The binder covers a patch of helices and loops, bearing both nonpolar and charged side chains, on the activation domain of vitamin B12 dependent methionine synthase from Oscillospiraceae. All structures and binding outcomes here come from computation, not measurement.

Target sequence: MALYRAQGAVDPADLVLDRAEILRYLGHRGSVIPPEIDALIDRSVQAVQAAATPRYVCREFLLGAPQPQGIPLLDTDFYLPGEDILQLLAGCDSCVLMAATLGAGVDALLRRQQVADMAAAVVCDSAAVTAIEAVCDRVNALIKGACGQRGQRCTWRFSPGYGDMPITCQPQVARLLDTGRQIGLAVSSSCLLTPSKSVTAIIGVGERATQDKKSGCTHCSLRENCTFRRGGKRCGDF

Starting design, an 82-residue minibinder: NEEEAQLRAALFILYIRFEREMEENGYNEKLEELLEELEEAYKNGVDEEEFDEILDKIEEEIKDLEDFPPLRNIVSNIRRQR

Predicted structure:
């Protein structure tokens, strides 16, 4: 059976930038939203959609037997290190590496807003986070559909730098996906992604793959999570 | 008008970030009173003089605290943009 491979663009008009998610990323917990913030959210959604050129790339790799240094991706020189990823990939025969980006236009938008209006910049950043997560959800759904046609299940996303997986895995994931050429995504010397609204992730695939909540690291991050990583690890914030 | 809308939006962002920082780093009575003042300000609106007074209070209360760097950055950016 051929290993899954896909790449493409997402029409930014098709992204649902959920107002509740934007407010969640802002950190708002009350029920009352000033009309000025409603207006900023509306403008930020439109600005992000106008600036974004969302793209993605995915490749499936067979998994080897776990080794002390990690789980090997067969036919590569890369091992997935860490106990968290080992547990995620329990019941999996393969994984899909994915990467997605909103593109450099969103970075430019956010930079301009930081100079002109800090409140607008903050709201716009939350809208952009919501947008890249929406892109990743669509990519996850594509992978899930492809796996389903083969009688297989897939896990949620797991990214370098979360749990006990070192951020130094980031360059290897990007290299195996050829993200620079395919989607214009580069990894800095500090292992950060450029453009800034970009994600890399690993998704387990197998007949018995565990379909844990998508909200793993992201929801934990928001409350319990990004906070539970303030001196330690960050998990799940895609 | 546009200036008033910008002030209310700035107050709202300050309120959200201030509340988050207090939840993560702990409270004291002066900061809690200031948070209440900030909430009332964004809900009711303020003029530029009142806005500057609130910023001064926030800056004074957080200037020596090590735990509020993100809030300090936002206040500083708002100052520069005015």
């Amino acid at each position: 059976m051929a290993l899954y491979r896909a790449q493409g663009a997402v029409d930014p008009a098709d992204l649902v930038l959920d107002r509740a998610e934007i407010l969640r990323y802002l950190g708002h917990r009350g029920s009352v939203i000033p009309p000025e913030i409603d207006a900023l959210i509306d403008r930020s959604v439109q600005a992000v959609q106008a600036a974004a050129t969302p793209r993605y790339v995915c490749r499936e790799f067979l998994l080897g037997a776990p080794q002390p240094q990690g789980i090997p991706l067969l036919d590569t020189d890369f091992y997935l290190p860490g106990e968290d990823i080992l547990q995620l990939l329990a019941g999996c025969d393969s994984c899909v590496l994915m990467a997605a980006t909103l593109g450099a236009g969103v970075d430019a938008l956010l930079r301009r807003q930081q100079v002109a209006d800090m409140a607008a910049a903050v709201v716009c950043d939350s809208a952009a986070v919501t947008a890249i997560e929406a892109v990743c959800d669509r990519v996850n759904a594509l992978i899930k559909g492809a796996c389903g046609q083969r009688g297989q299940r897939c896990t949620w996303r797991f990214s370098p730098g979360y749990g006990d997986m070192p951020i130094t895995c980031q360059p290897q994931v990007a290299r195996l996906l050829d993200t620079g050429r395919q989607i214009g995504l580069a990894v800095s010397s500090s292992c950060l992604l450029t453009p800034s609204k970009s994600v890399t992730a690993i998704i387990g695939v197998g007949e018995r793959a565990t379909q844990d909540k998508k909200s793993g690291c992201t929801h934990c991050s928001l409350r319990e999570n990004c906070t539970f990583r303030r001196g330690g690890k960050r998990c799940g914030d895609f | 008008n546009e200036e008033e809308a910008q002030l209310r939006a700035a107050l709202f962002i300050l309120y959200i970030r201030f509340e988050r920082e207090m939840e993560e780093n702990g409270y004291n009575e002066k900061l809690e009173e200031l948070l209440e003042e900030l909430e009332e300000a964004y809900k009711n609106g303020v003029d530029e003089e009142e806005f500057d007074e609130i910023l001064d209070k926030i800056e004074e209360e957080i200037k020596d605290l090590e735990d509020f760097p993100p809030l300090r950055n936002i206040v500083s950016n708002i100052r520069r943009q005015r």

Each mutant is built on and compared with the baseline, the best design up to that point.

## Mutant 1: Ile16Ser

Ile16Ser makes predicted binding weaker. In the binder's first helix, Ile16 grazes the target's Leu26 and His28, whereas serine rests against Gly27. The binder repositions, gaining some contacts but losing those from its Arg8 to the target's Glu36 and its Tyr42 to the target's Pro34. A small polar residue may support the original placement less well.

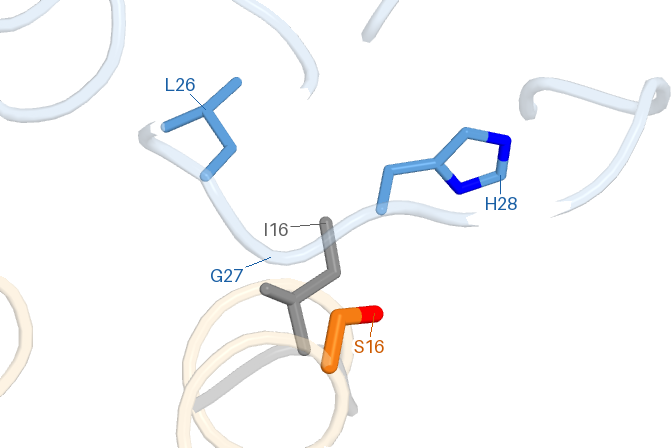
Ile16Ser near target Leu26, Gly27 and His28, with the old side chain gray, the new one orange and target residues blue. Each close-up shows one of several predicted models, with close polar atoms joined by dashes; a bond that most other predictions lack is treated as absent in the text.

## Mutant 2: Phe12Tyr

Owing to Phe12Tyr, the modelled complex strengthens. This first-helix ring lies against the target's His28, Pro34 and Ile37. Tyrosine keeps the latter two contacts and hydrogen bonds to His28, so its hydroxyl plausibly adds a polar anchor without sacrificing packing. The binder's Ile13 also reaches the target's Ile37. This mutant becomes the baseline.

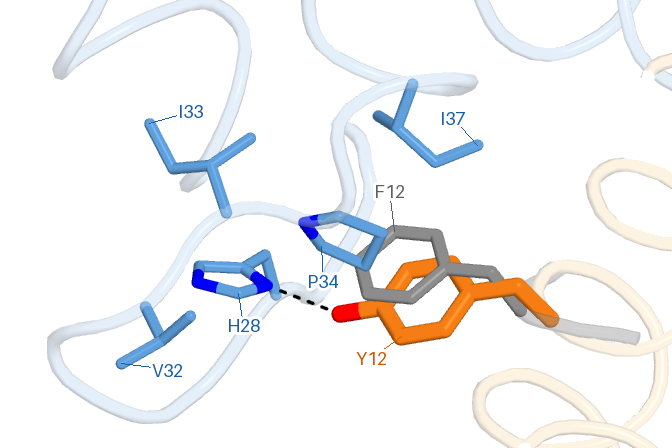
Phe12Tyr with target His28, Val32, Ile33, Pro34 and Ile37.

## Mutant 3: Arg8Phe

Relative to the baseline, Arg8Phe is likely very detrimental to binding. Arg8, in the first helix, forms a salt bridge with the target's Glu36. Phenylalanine touches Glu36 and Pro34 but cannot pair with the charge, probably a major cost. The binder's Ile13, Tyr42 and Ile78 also lose contacts.

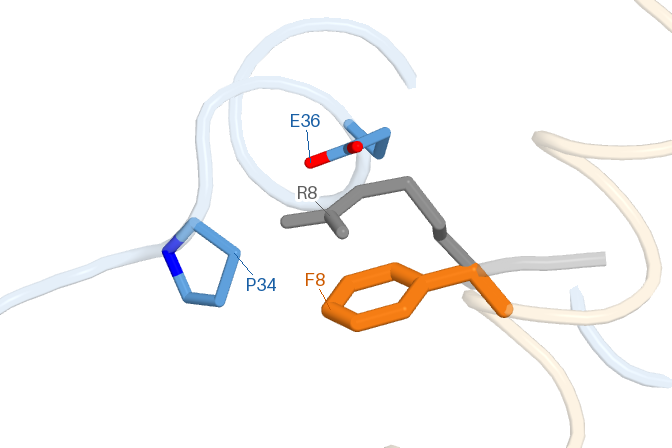
Arg8Phe beside target Pro34 and Glu36.

## Mutant 4: Gln6Ala and Ile16Tyr

Against the baseline, Gln6Ala with Ile16Tyr likely loses heavily on binding. Of these first-helix residues, Gln6 hydrogen bonds to the target's Asp117 and Ile16 leans on its Leu26. The mutant cannot be placed reliably on the target. Alanine cannot make that bond and tyrosine may be too bulky, but their effects are inseparable here.

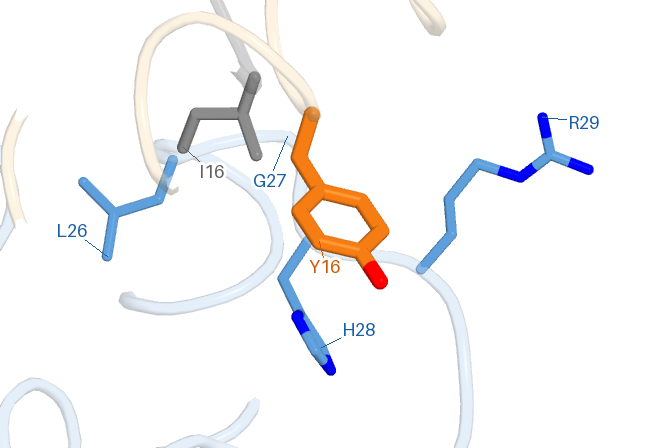
Ile16Tyr with target Leu26, Gly27, His28 and Arg29.

## Mutant 5: Arg8Lys and Tyr12Trp

Together, Arg8Lys and Tyr12Trp make predicted binding weaker. Lysine still touches the target's Glu36, but without the salt bridge. Tryptophan covers the target's His28, Pro34 and Ile37, but without the hydrogen bond. Either loss could matter, suggesting that geometry counts as well as charge and aromatic character.

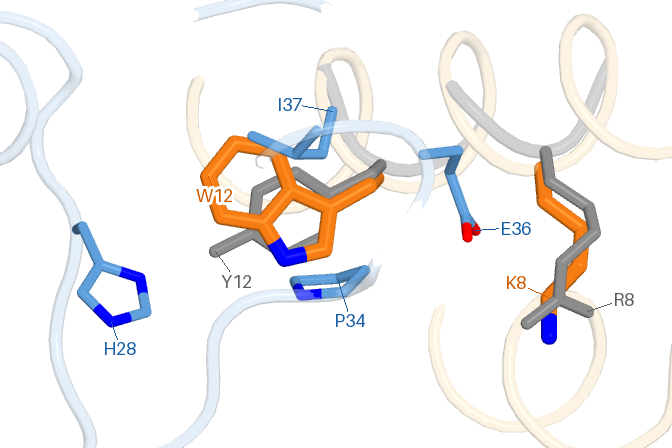
Tyr12Trp and Arg8Lys with target His28, Pro34, Glu36 and Ile37.

## Mutant 6: Glu19Gly

With Glu19Gly, the modelled complex weakens. Neither residue keeps a consistent hold on the target, so direct contacts do not explain this. Glycine may destabilize the first helix. The binder settles differently, trading away contacts made by its Ile16, Tyr42 and Ile78 for others.

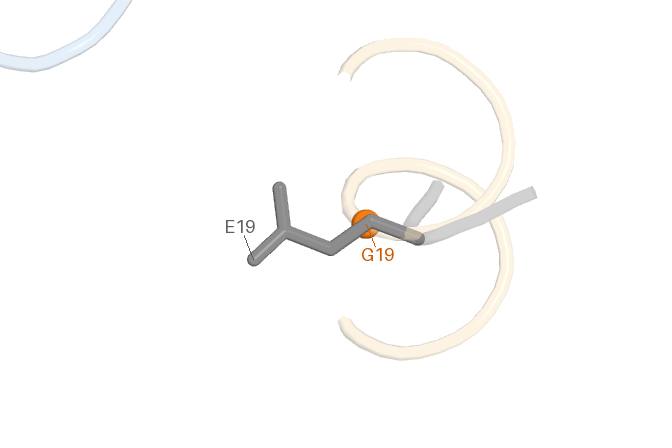
Glu19Gly, with no target residue near enough to draw.

## Mutant 7: Ile13Val and Gln81Asp

The pair Ile13Val and Gln81Asp is likely detrimental to binding. In the first helix, valine retains the target's Ala119 and Val122 but no longer reaches its Ile37. In the fourth, Gln81 hydrogen bonds to the backbone of the target's Gln114 and Met118 and nestles against Val115, Asp117 and Met118; aspartate keeps only the Met118 bond. Both substitutions shorten a side chain, and either could be responsible.

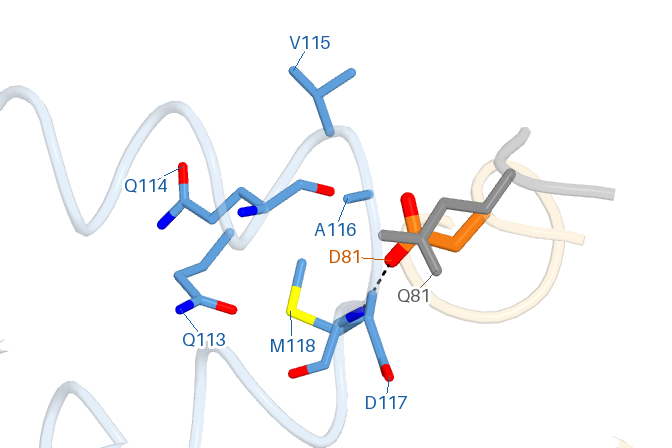
Gln81Asp with the target stretch from Gln113 to Met118.

## Mutant 8: Arg20Asp

Against the baseline, Arg20Asp likely ties on binding. Arg20, in the first helix, only brushes the target's Tyr25, Leu26 and Gly27. Aspartate forms a salt bridge with the target's Arg29, yet brings no clear benefit, perhaps because water competes for exposed charges. The baseline keeps Arg20.

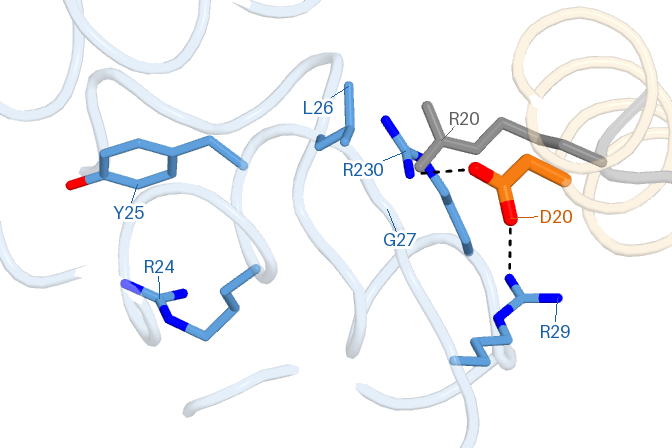
Arg20Asp with target Arg24, Tyr25, Leu26, Gly27, Arg29 and Arg230.

## Mutant 9: Ala9Ile and Tyr42Ala

Ala9Ile combined with Tyr42Ala makes predicted binding weaker. In the first helix, isoleucine turns alanine's glancing contacts into firmer ones with the target's Glu36, Ile37 and Leu40. In the second, alanine gives up Tyr42's contact with the target's Pro34 and hydrogen bond to Glu36. That loss may outweigh the added packing, or Ile9 may crowd the binder's Ile13, which loses the target's Ile37.

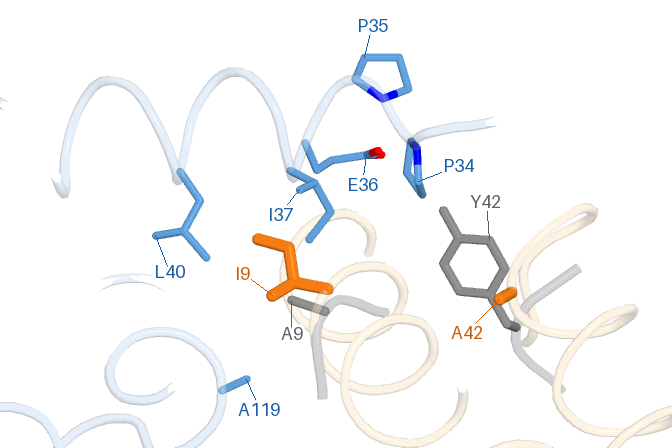
Ala9Ile and Tyr42Ala with target Pro34, Pro35, Glu36, Ile37, Leu40 and Ala119.

## Mutant 10: Tyr12Phe and Tyr42His

Owing to Tyr12Phe and Tyr42His, the modelled complex weakens sharply. Phe12 keeps its packing but lacks the hydrogen bond to the target's His28, and His42 does not maintain Tyr42's contacts with the target's Pro34 and Glu36. The binder moves, and its Ile78 and Gln81 lose contacts. Mutant 2 suggests the reversion at position 12 explains part of the drop; histidine's share is uncertain.

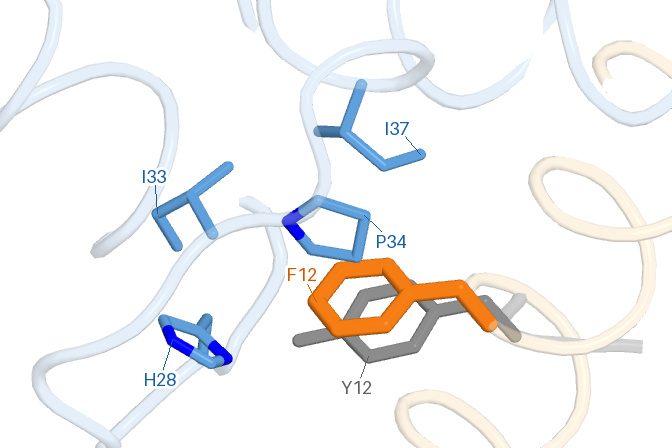
Tyr12Phe with target His28, Ile33, Pro34 and Ile37.

## Mutant 11: Arg17Glu

Relative to the baseline, Arg17Glu is likely beneficial for binding. Arg17, in the first helix, skims the target's Leu26 and Val122, while glutamate has no lasting partner. The binder's Ile74 gains the target's Met118, but it also does so in mutants 8 and 9, so contacts explain little. Reversing a positive charge may suit the target's nearby basic loops. The substitution is carried forward.

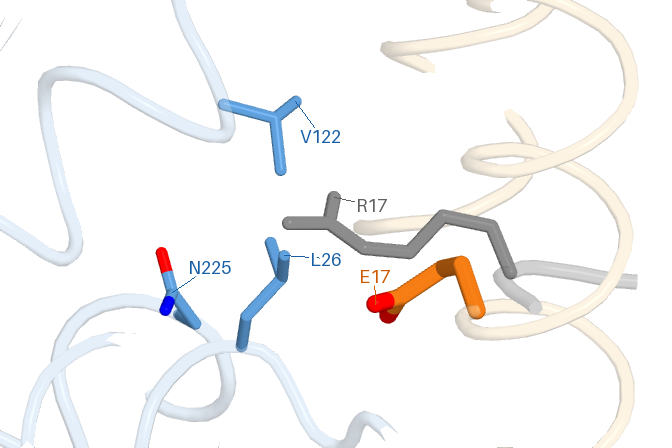
Arg17Glu with target Leu26, Val122 and Asn225.

## Mutant 12: Ile16Ser

Against the baseline, now containing Tyr12 and Glu17, Ile16Ser likely loses by a wide margin on binding. Ile16 sits against the target's Leu26; with serine, no dependable binding arrangement emerges. Together with mutant 1, this suggests that the position needs more nonpolar surface than serine offers.

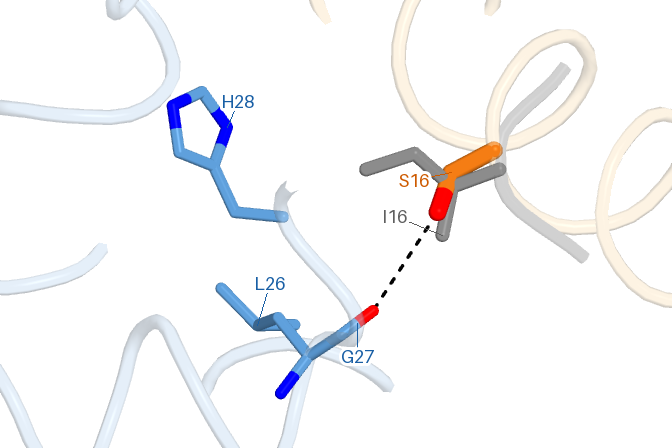
Ile16Ser near target Leu26, Gly27 and His28.

## Mutant 13: Glu23Asp and Ser76Ala

Glu23Asp with Ser76Ala makes predicted binding stronger. The shorter acid in the first helix preserves the salt bridge with the target's Arg29. Position 76, in the fourth helix, stays out of regular contact, though alanine generally favors helices. The binder's Glu19 now meets the target's Arg29, and its Glu17 pairs with the target's Arg234, although binder Arg20 also approaches that positive charge. Neither substitution can be credited alone, and both enter the baseline.

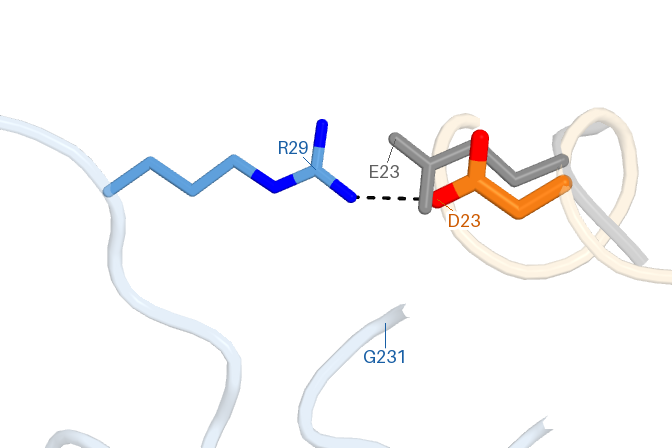
Glu23Asp with target Arg29 and Gly231, the old binder overlaid on the new pose.

## Mutant 14: Asn73Lys

With Asn73Lys, the modelled complex holds about as well as before. Asn73, in the fourth helix, hydrogen bonds to the backbone of the target's Phe238; lysine merely grazes its Gln114. The salt bridge from binder Glu17 to target Arg234 also disappears, suggesting that neither bond is essential. The baseline keeps Asn73.

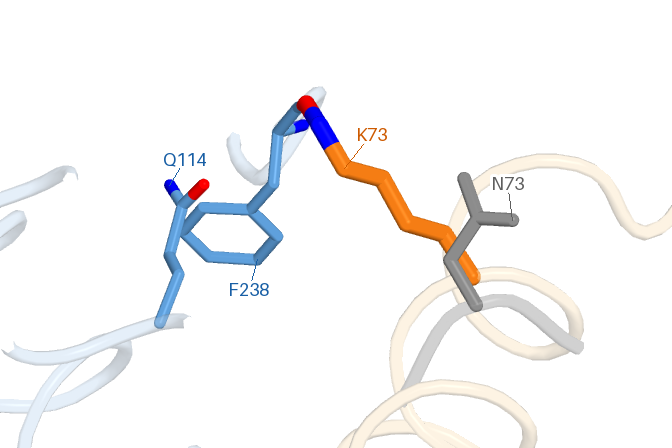
Asn73Lys with target Gln114 and Phe238.

## Mutant 15: Ile74Val

Ile74Val is likely detrimental to binding. In the fourth helix, Ile74 spans the target's Met118 and Val122, while valine reaches only Met118. The binder changes position and its Glu17 loses the target's Arg234. The missing carbon probably leaves this hydrophobic patch less well filled.

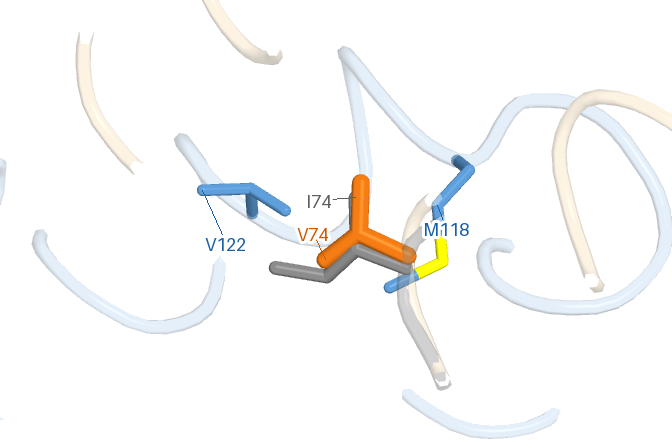
Ile74Val against target Met118 and Val122.

## What the target favors

The best design is mutant 13, carrying Phe12Tyr, Arg17Glu, Glu23Asp and Ser76Ala. It is predicted to bind far better than the start, with a confidently modelled interface.

Final sequence: NEEEAQLRAALYILYIEFEREMDENGYNEKLEELLEELEEAYKNGVDEEEFDEILDKIEEEIKDLEDFPPLRNIVANIRRQR

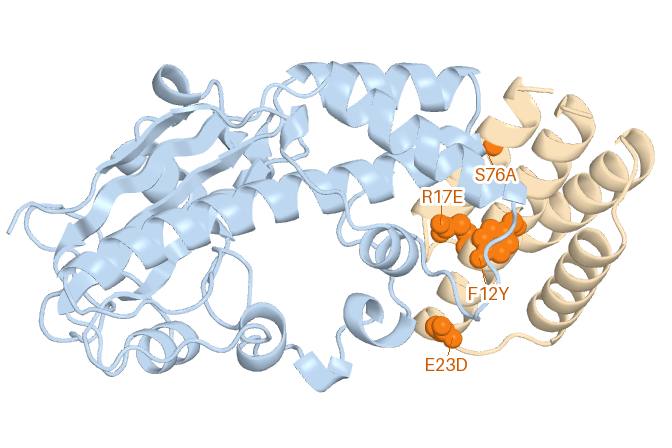
The final complex, with the target pale blue, the binder pale orange and side chains that differ from the start as orange spheres.

The predictions favor an interface carried by the binder's first and fourth helices. They favor arginine at binder position 8 for the target's Glu36, tyrosine at 12 for its His28, Pro34 and Ile37, and isoleucine at 16 for its Leu26 and at 74 for its Met118 and Val122. Binder Ile13, Tyr42 and Gln81 also look worth keeping, for nonpolar packing and, in the latter two, hydrogen bonds, though each is changed only alongside another substitution.

Near the target's Arg29 and Arg234, the predictions favor acids at binder positions 17 and 23, although an extra salt bridge does not guarantee a gain. Positions 20 and 73 tolerate the alternatives tried. They argue against replacing Arg8 with a nonpolar ring, removing Tyr12's hydroxyl, shrinking Ile16 or Ile74, and putting glycine at position 19 of the first helix.